# Sequence changes in a minibinder against ABC-three component system middle component 6

The target was ABC-three component system middle component 6 from *Leptospira meyeri*.

Target sequence: MIMPSKVIKPKDSLVNIGHSIIQILITESRSIDELLEILQNGSLSIDLEKLYLTLNFLFQIDLIEIEDETQKIILKQPQI

Starting minibinder: MSEEEEFEKYLLEEAEEILKEAEETENENIYQAGLAFLLLAQMVANGFSLEWVKEIVKRVKKKYEKYKKEEEEKN

This is the structural model for those sequences.
Amino acid sequence: MIMPSKVIKPKDSLVNIGHSIIQILITESRSIDELLEILQNGSLSIDLEKLYLTLNFLFQIDLIEIEDETQKIILKQPQI
Amino acid sequence: MSEEEEFEKYLLEEAEEILKEAEETENENIYQAGLAFLLLAQMVANGFSLEWVKEIVKRVKKKYEKYKKEEEEKN
């Protein structure tokens, strides 16, 4: 029997990576290369493709933006 | 139970129902909405402002309702 959830991606991977990105961005804005390096030093198995998918997801729900001058990713309206 | 804990539970329960719907319909847009609710629940648990998270929840709910209507119109 073939599993039906080809459209359903592993929720733990995308959500866990997204939450990790938010935790990194709370302290400082980061370039994409910096995010990848920090995440790979953690326990997550991540490549650039997964990072881009996660960033697009975060952008679509209005949590992040790109700073024009630096091209760094920043967290929109963080609460500390 | 605090207001934050109650809202986190609400978001987790909504996410579970939305993700189940996404699996049944094989709808990637509905799946994305379910994942958004999971992430928002984690943000509440980590002390993000309820006011800010509730604002984002409103936006995600509008998207979800639109995707749900589009899915129903496929019949």

All structures and outcomes described here were predicted by a model, and none was measured.

## 1. A33I+Q42L

The mutant A33I+Q42L ranked higher than the starting design and became the incumbent. On binder helix 2, L42 lay against target H19, as the glutamine had, while position 33 made no lasting target contact. Binder E55 gained target P78, and binder W52 lost target L63. Leucine may cover the histidine ring better, although isoleucine could also have helped within the binder.

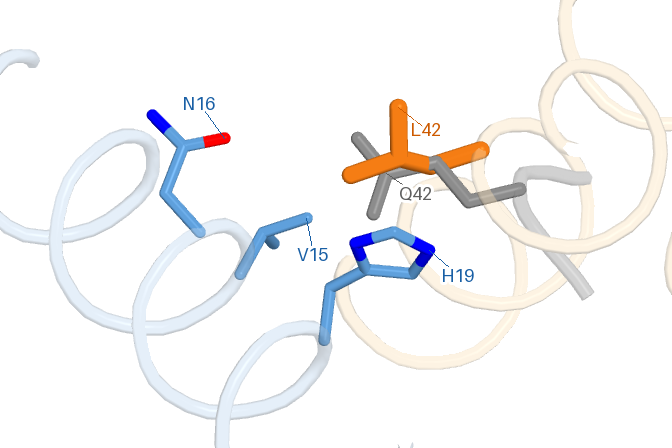
Q42L is shown near target V15, N16 and H19, with the old side chain gray, the new one orange and target residues blue. Dashes in these pictures mark polar contacts in a single prediction; the discussion ignores those that don't recur across predictions.

## 2. L38Y+E55T

The calculation disfavored L38Y+E55T. The tyrosine on helix 2 retained leucine's contact with target V15, but the shorter threonine on helix 3 no longer reached target P78. Binder W52 picked up target Q77. The lost contact, threonine's weak helix preference or the added aromatic bulk could each have contributed.

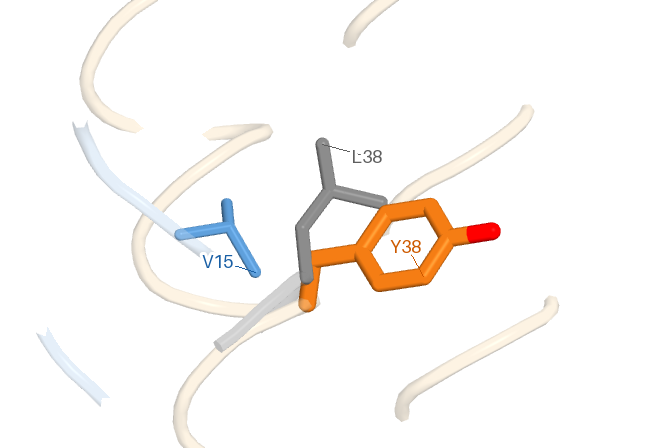
L38Y is shown beside target V15.

## 3. L38E+F48A

L38E+F48A gave a predicted gain, and both changes were carried forward. Binder position 38 exchanged nonpolar contact with target V15 for a salt bridge to target K11. In the binder loop, alanine gave up the phenylalanine's contacts with target I22 and I26. The charge pair may have helped, and the loop's aromatic ring appeared dispensable in this combination.

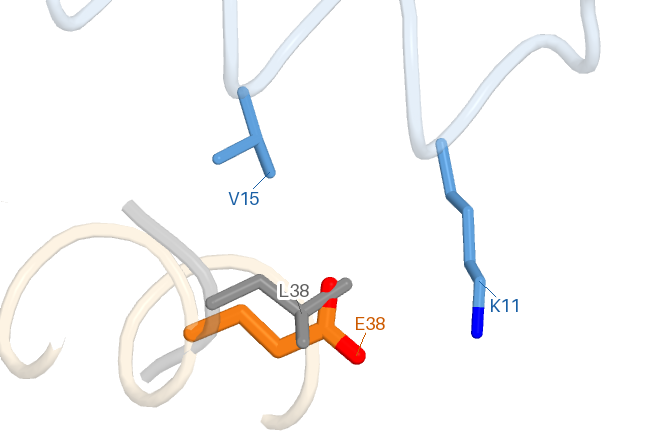
L38E is shown with target K11 and V15.

## 4. M43K+E51I

By the model, M43K+E51I was far less likely to bind than the incumbent, and it could not be placed reliably on the target. Binder M43 had rested against target I22 and L63, whereas binder E51 had only grazed target Q79. A charge forced into that hydrophobic patch was the likelier cause, though neither change was tested alone.

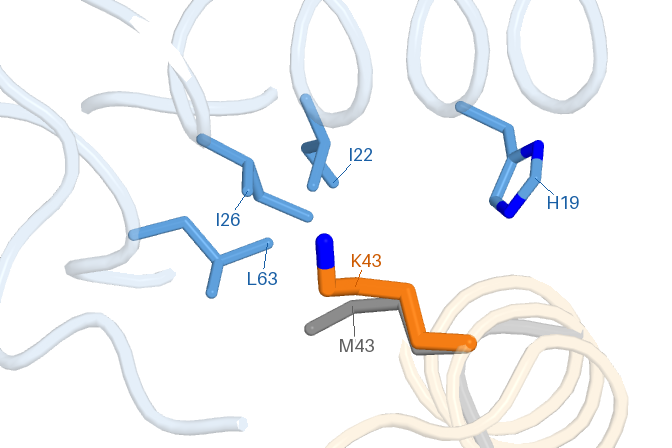
M43K is laid onto the earlier design's pose, near target H19, I22, I26 and L63.

## 5. A36K+R59Y

A large predicted loss followed A36K+R59Y, leaving the arrangement of the complex uncertain. In the incumbent, the small A36 sat against target F57 and I61, and R59 formed a salt bridge with target D62 and a hydrogen bond to its backbone. Lysine was probably too long and too polar for the alanine's site, while tyrosine could not supply arginine's charge.

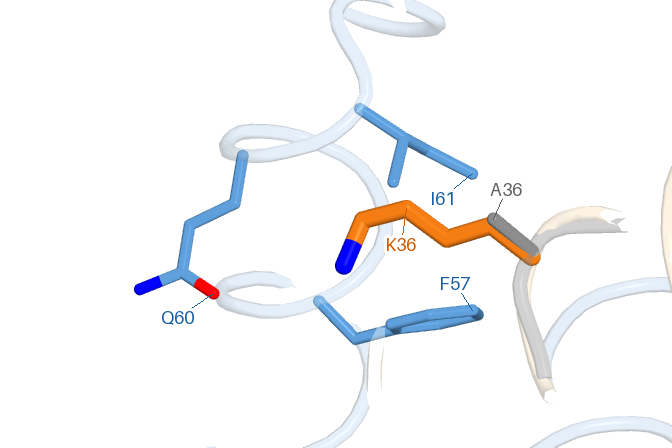
A36K is laid onto the earlier design's pose, beside target F57, Q60 and I61.

## 6. Q32I+K74A

The modelled interface improved with Q32I+K74A, which became the incumbent. On helix 2, isoleucine kept the contact with target F57 and replaced a hydrogen bond to target Q60 with packing. Position 74, near the binder's C-terminus, had no persistent target contact before or after. A nonpolar side chain may suit the neighboring aromatic ring, but its contribution was not isolated.

Elsewhere, binder W52 reached target I26 and binder K63 met target I61. Binder A36 lost target F57, binder M43 lost target L63, and the salt bridge from binder E38 to target K11 disappeared, suggesting that it was not essential.

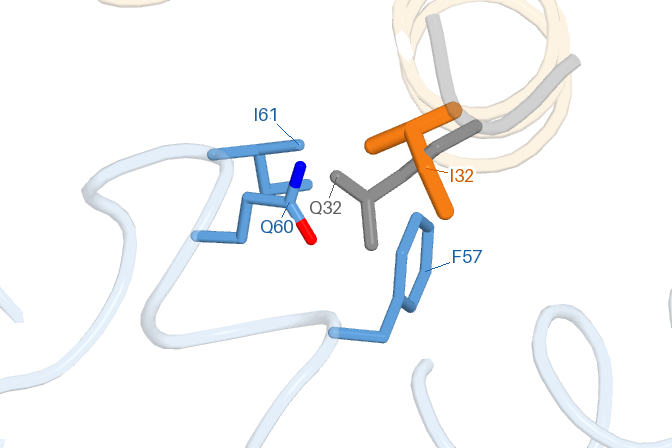
Q32I is shown with target F57, Q60 and I61.

## 7. K9E+R59K

K9E+R59K ranked about level with the incumbent and was not adopted. Binder position 9, on helix 1, did not engage the target with either charge. Lysine at binder position 59 only brushed target D62, losing arginine's salt bridge and hydrogen bond. Those interactions apparently added little, as often happens when water competes for polar groups.

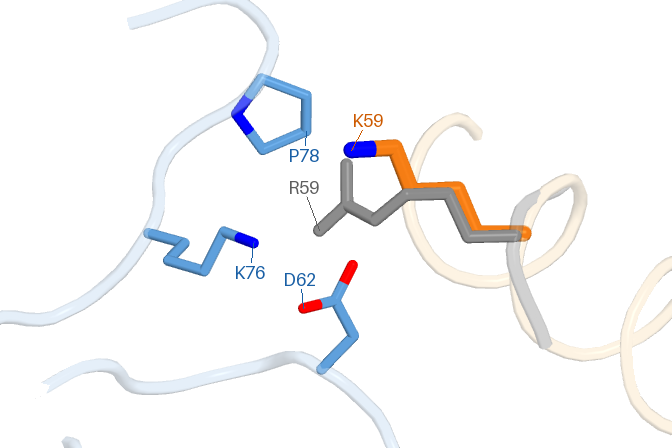
R59K is shown near target D62, K76 and P78.

## 8. N27S+R59K

The calculation was similarly indifferent to N27S+R59K. Binder loop position 27 stayed out of the interface, and binder K59 made only glancing contact with target D62 and Q77. This again suggested that arginine's specific bonds were dispensable, at least when a positive side chain remained.

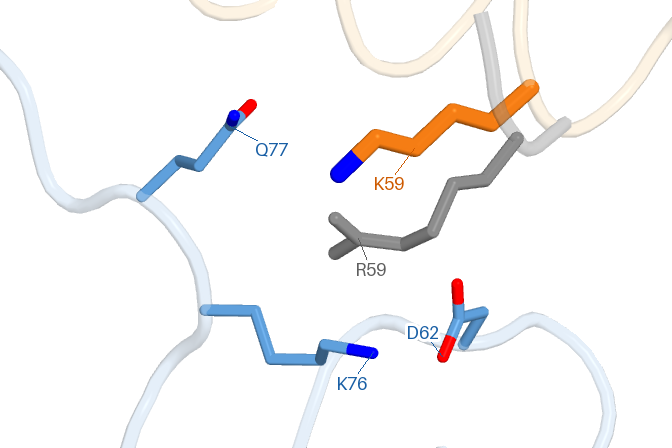
R59K is shown near target D62, K76 and Q77.

## 9. E38N+L42F

E38N+L42F ranked lower than the incumbent. On helix 2, asparagine scarcely reached target V15, which glutamate had lain against, while phenylalanine preserved leucine's contact with target H19. Binder W52 lost target I26. Asparagine's shorter reach and poor helix preference may have mattered, or the larger ring may have altered the fit.

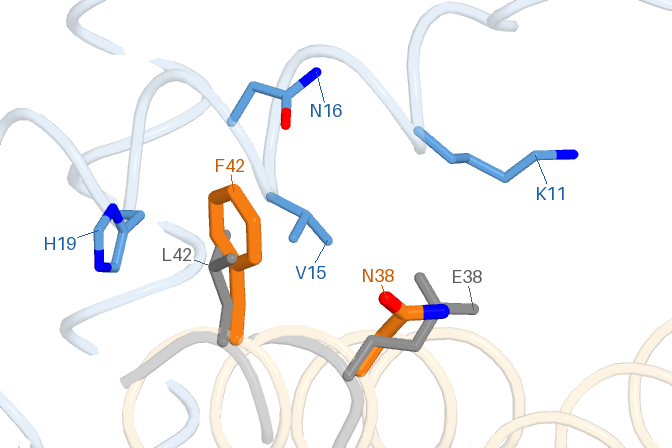
L42F and E38N are shown with target K11, V15, N16 and H19.

## 10. K9E+N27S

Neither a clear gain nor a clear loss was predicted for K9E+N27S. These binder positions, on helix 1 and the following loop, lacked stable target contacts in both designs, which was consistent with their tolerance of change.

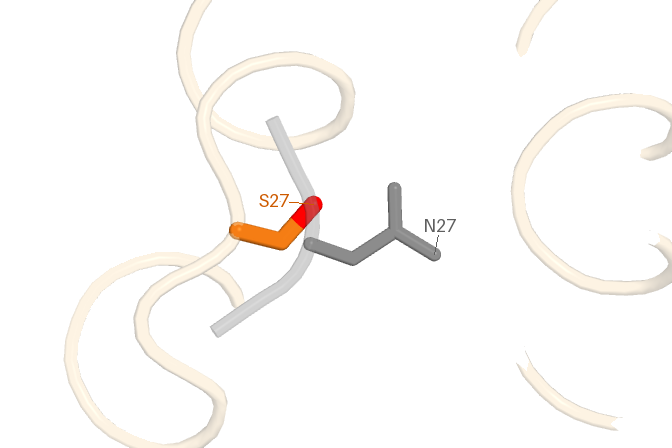
N27S is shown, with no target residue close enough to be drawn.

## 11. E26G+N27S

E26G+N27S left the ranking essentially unchanged, so the incumbent stood. Neither binder loop residue engaged the target before or after. Binder W52 gained a hydrogen bond to the backbone of target Q77, without evident net benefit.

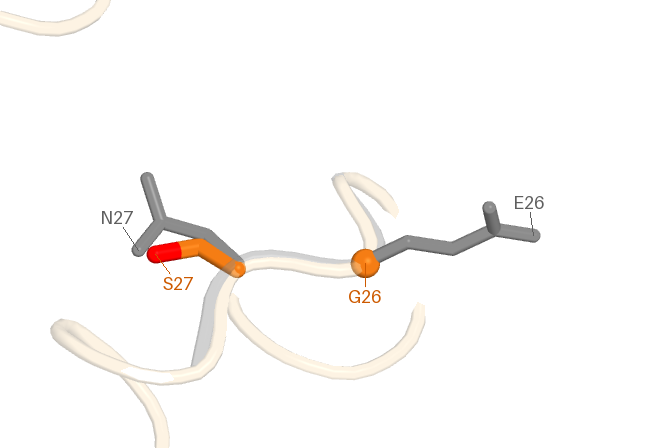
E26G and N27S are shown with the old binder laid onto the new pose and no target residue near enough to draw.

## 12. I56K+K63V

With I56K+K63V, the modelled interface deteriorated sharply. On helix 3, K56 kept isoleucine's contact with target L63 and added a salt bridge to target D62 and a hydrogen bond to its backbone. Binder V63 lost the lysine's contact with target I61 and only skimmed target Q60. The binder shifted, separating its I32 from target Q60 and its W52 from target I26. The new polar bonds apparently could not compensate for the disturbed packing.

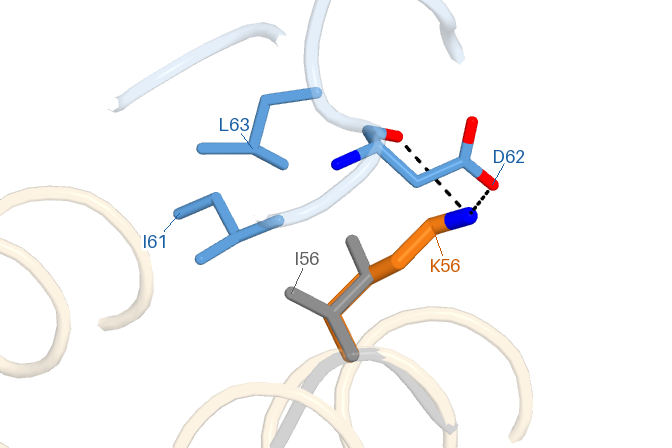
I56K is shown near target I61, D62 and L63, with the old binder laid onto the new pose.

## 13. L19D+I32F

The model judged L19D+I32F less likely to bind. Binder F32 touched target F57 and Q60, as isoleucine had. On helix 1, D19 formed a salt bridge with target K11, where leucine had made no regular target contact. Binder E38 also paired with that lysine but approached the like-charged target D12, and binder K63 lost target I61. Repulsion, crowding by the ring or removal of a leucine that supported the binder's fold might have outweighed the new salt bridges.

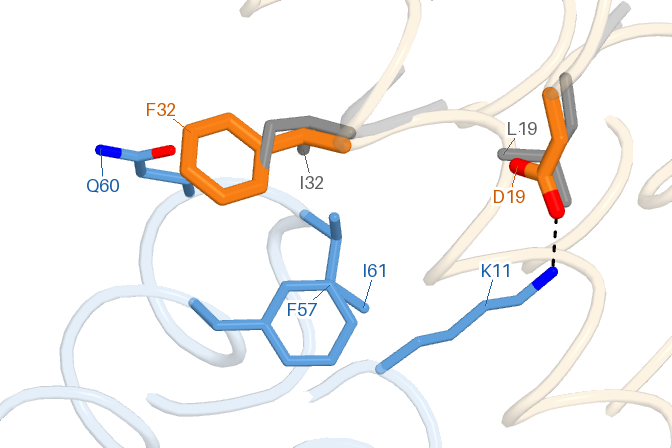
I32F and L19D are shown with target K11, F57, Q60 and I61.

## 14. I32T+L39I

I32T+L39I was strongly disfavored by the calculation. Threonine still met target F57 and Q60. In the middle of helix 2, I39 retained target V15, I22 and F57 but exchanged target H19 for G18, and binder E38 regained its salt bridge to target K11. These modest differences did not explain so large a loss. Threonine's polarity, or isoleucine's branching close to the backbone at a central position, may have been responsible.

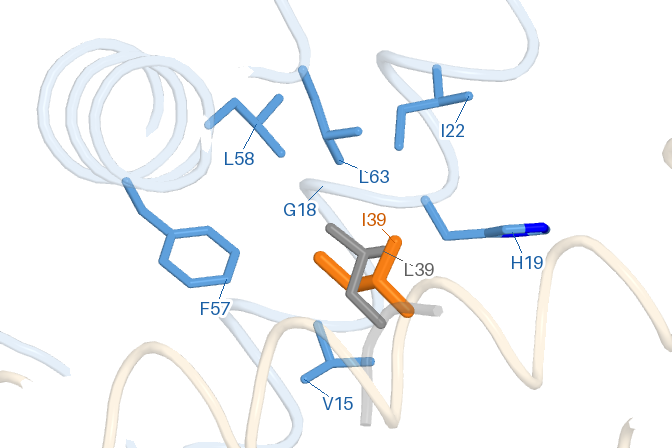
L39I is shown among target V15, G18, H19, I22, F57, L58 and L63.

## 15. I32A+W52K

I32A+W52K was about as likely to bind as the incumbent, by the model, and was not retained. Alanine made only marginal contact with target F57, Q60 and I61. On helix 3, tryptophan had covered target I26, L75, Q77 and P78 and hydrogen-bonded to the backbone of target K76. Lysine instead lay along target Q79 and I80, bonding to the backbone of the former.

New interactions may have offset the lost packing: binder N29 hydrogen-bonded to target Q60, binder E38 formed a salt bridge with target K9, and binder M43 reached target I80.

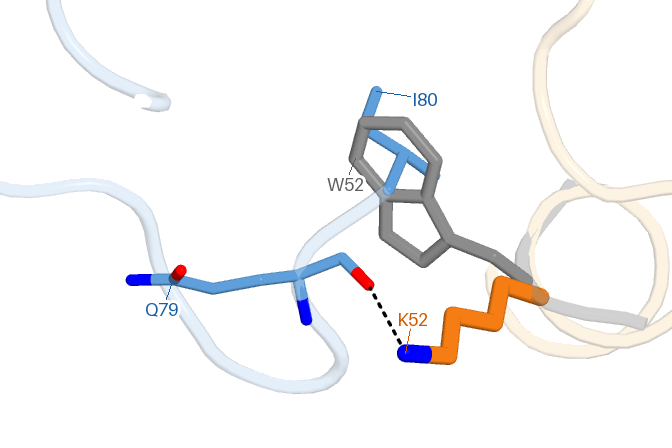
W52K is shown with target Q79 and I80, with the old binder laid onto the new pose.

## 16. L35Q+A36L

L35Q+A36L ranked far lower than the incumbent. Binder L35 had spanned target K11, V15 and F57, of which glutamine kept only V15. Binder L36 lost alanine's contact with target I61 and hardly reached target F57. The binder moved: its I32, L39 and W52 lost target Q60, F57 and I26, respectively, while new packing formed around target D62 and L63. Added polarity and bulk on this face of helix 2 probably prevented it from seating closely.

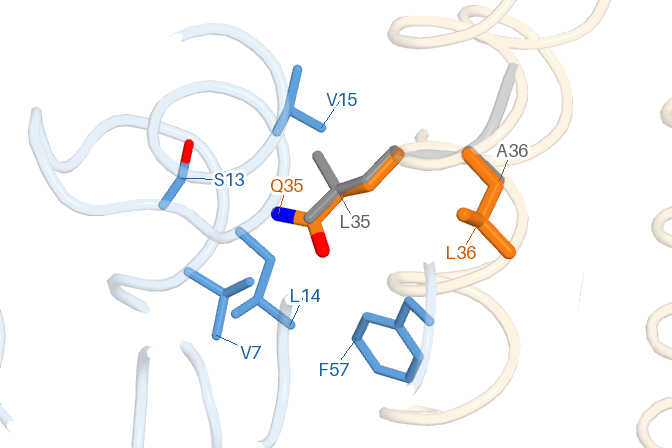
L35Q and A36L are shown near target V7, S13, L14, V15 and F57, with the old binder laid onto the new pose.

## Final design and predicted preferences

Mutant 6 was the best design overall and ranked far higher than the start. It carried Q32I+A33I+L38E+Q42L+F48A+K74A, and its interface was predicted with confidence.

Final sequence: MSEEEEFEKYLLEEAEEILKEAEETENENIYIIGLAFELLALMVANGASLEWVKEIVKRVKKKYEKYKKEEEEAN

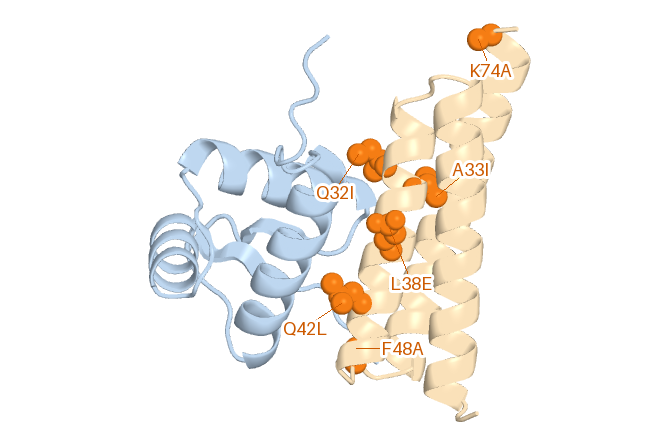
The final complex is shown with the target pale blue, the binder pale orange and the side chains that differ from the start as orange spheres.

The predictions favored a largely nonpolar face on binder helix 2. Its L35 and L39 lay against target V15 and F57, its small A36 against target I61, its L42 against target H19 and its M43 against target I22. The best design also had isoleucine at binder position 32, although alanine was tolerated alongside W52K, and glutamate at position 38, near target V15 and K11. On helix 3, I56 covered target L63, and W52 linked target I26 with the target's C-terminal segment. Either arginine or lysine served at binder position 59, opposite target D62.

Because all changes came in pairs, individual effects remained inferences. The largest predicted losses argued against lysine at binder positions 36, 43 and 56, bulk at 36, glutamine at 35, and the combination I32T+L39I. Overall, the calculation favored preserving the close hydrophobic fit over adding salt bridges around it.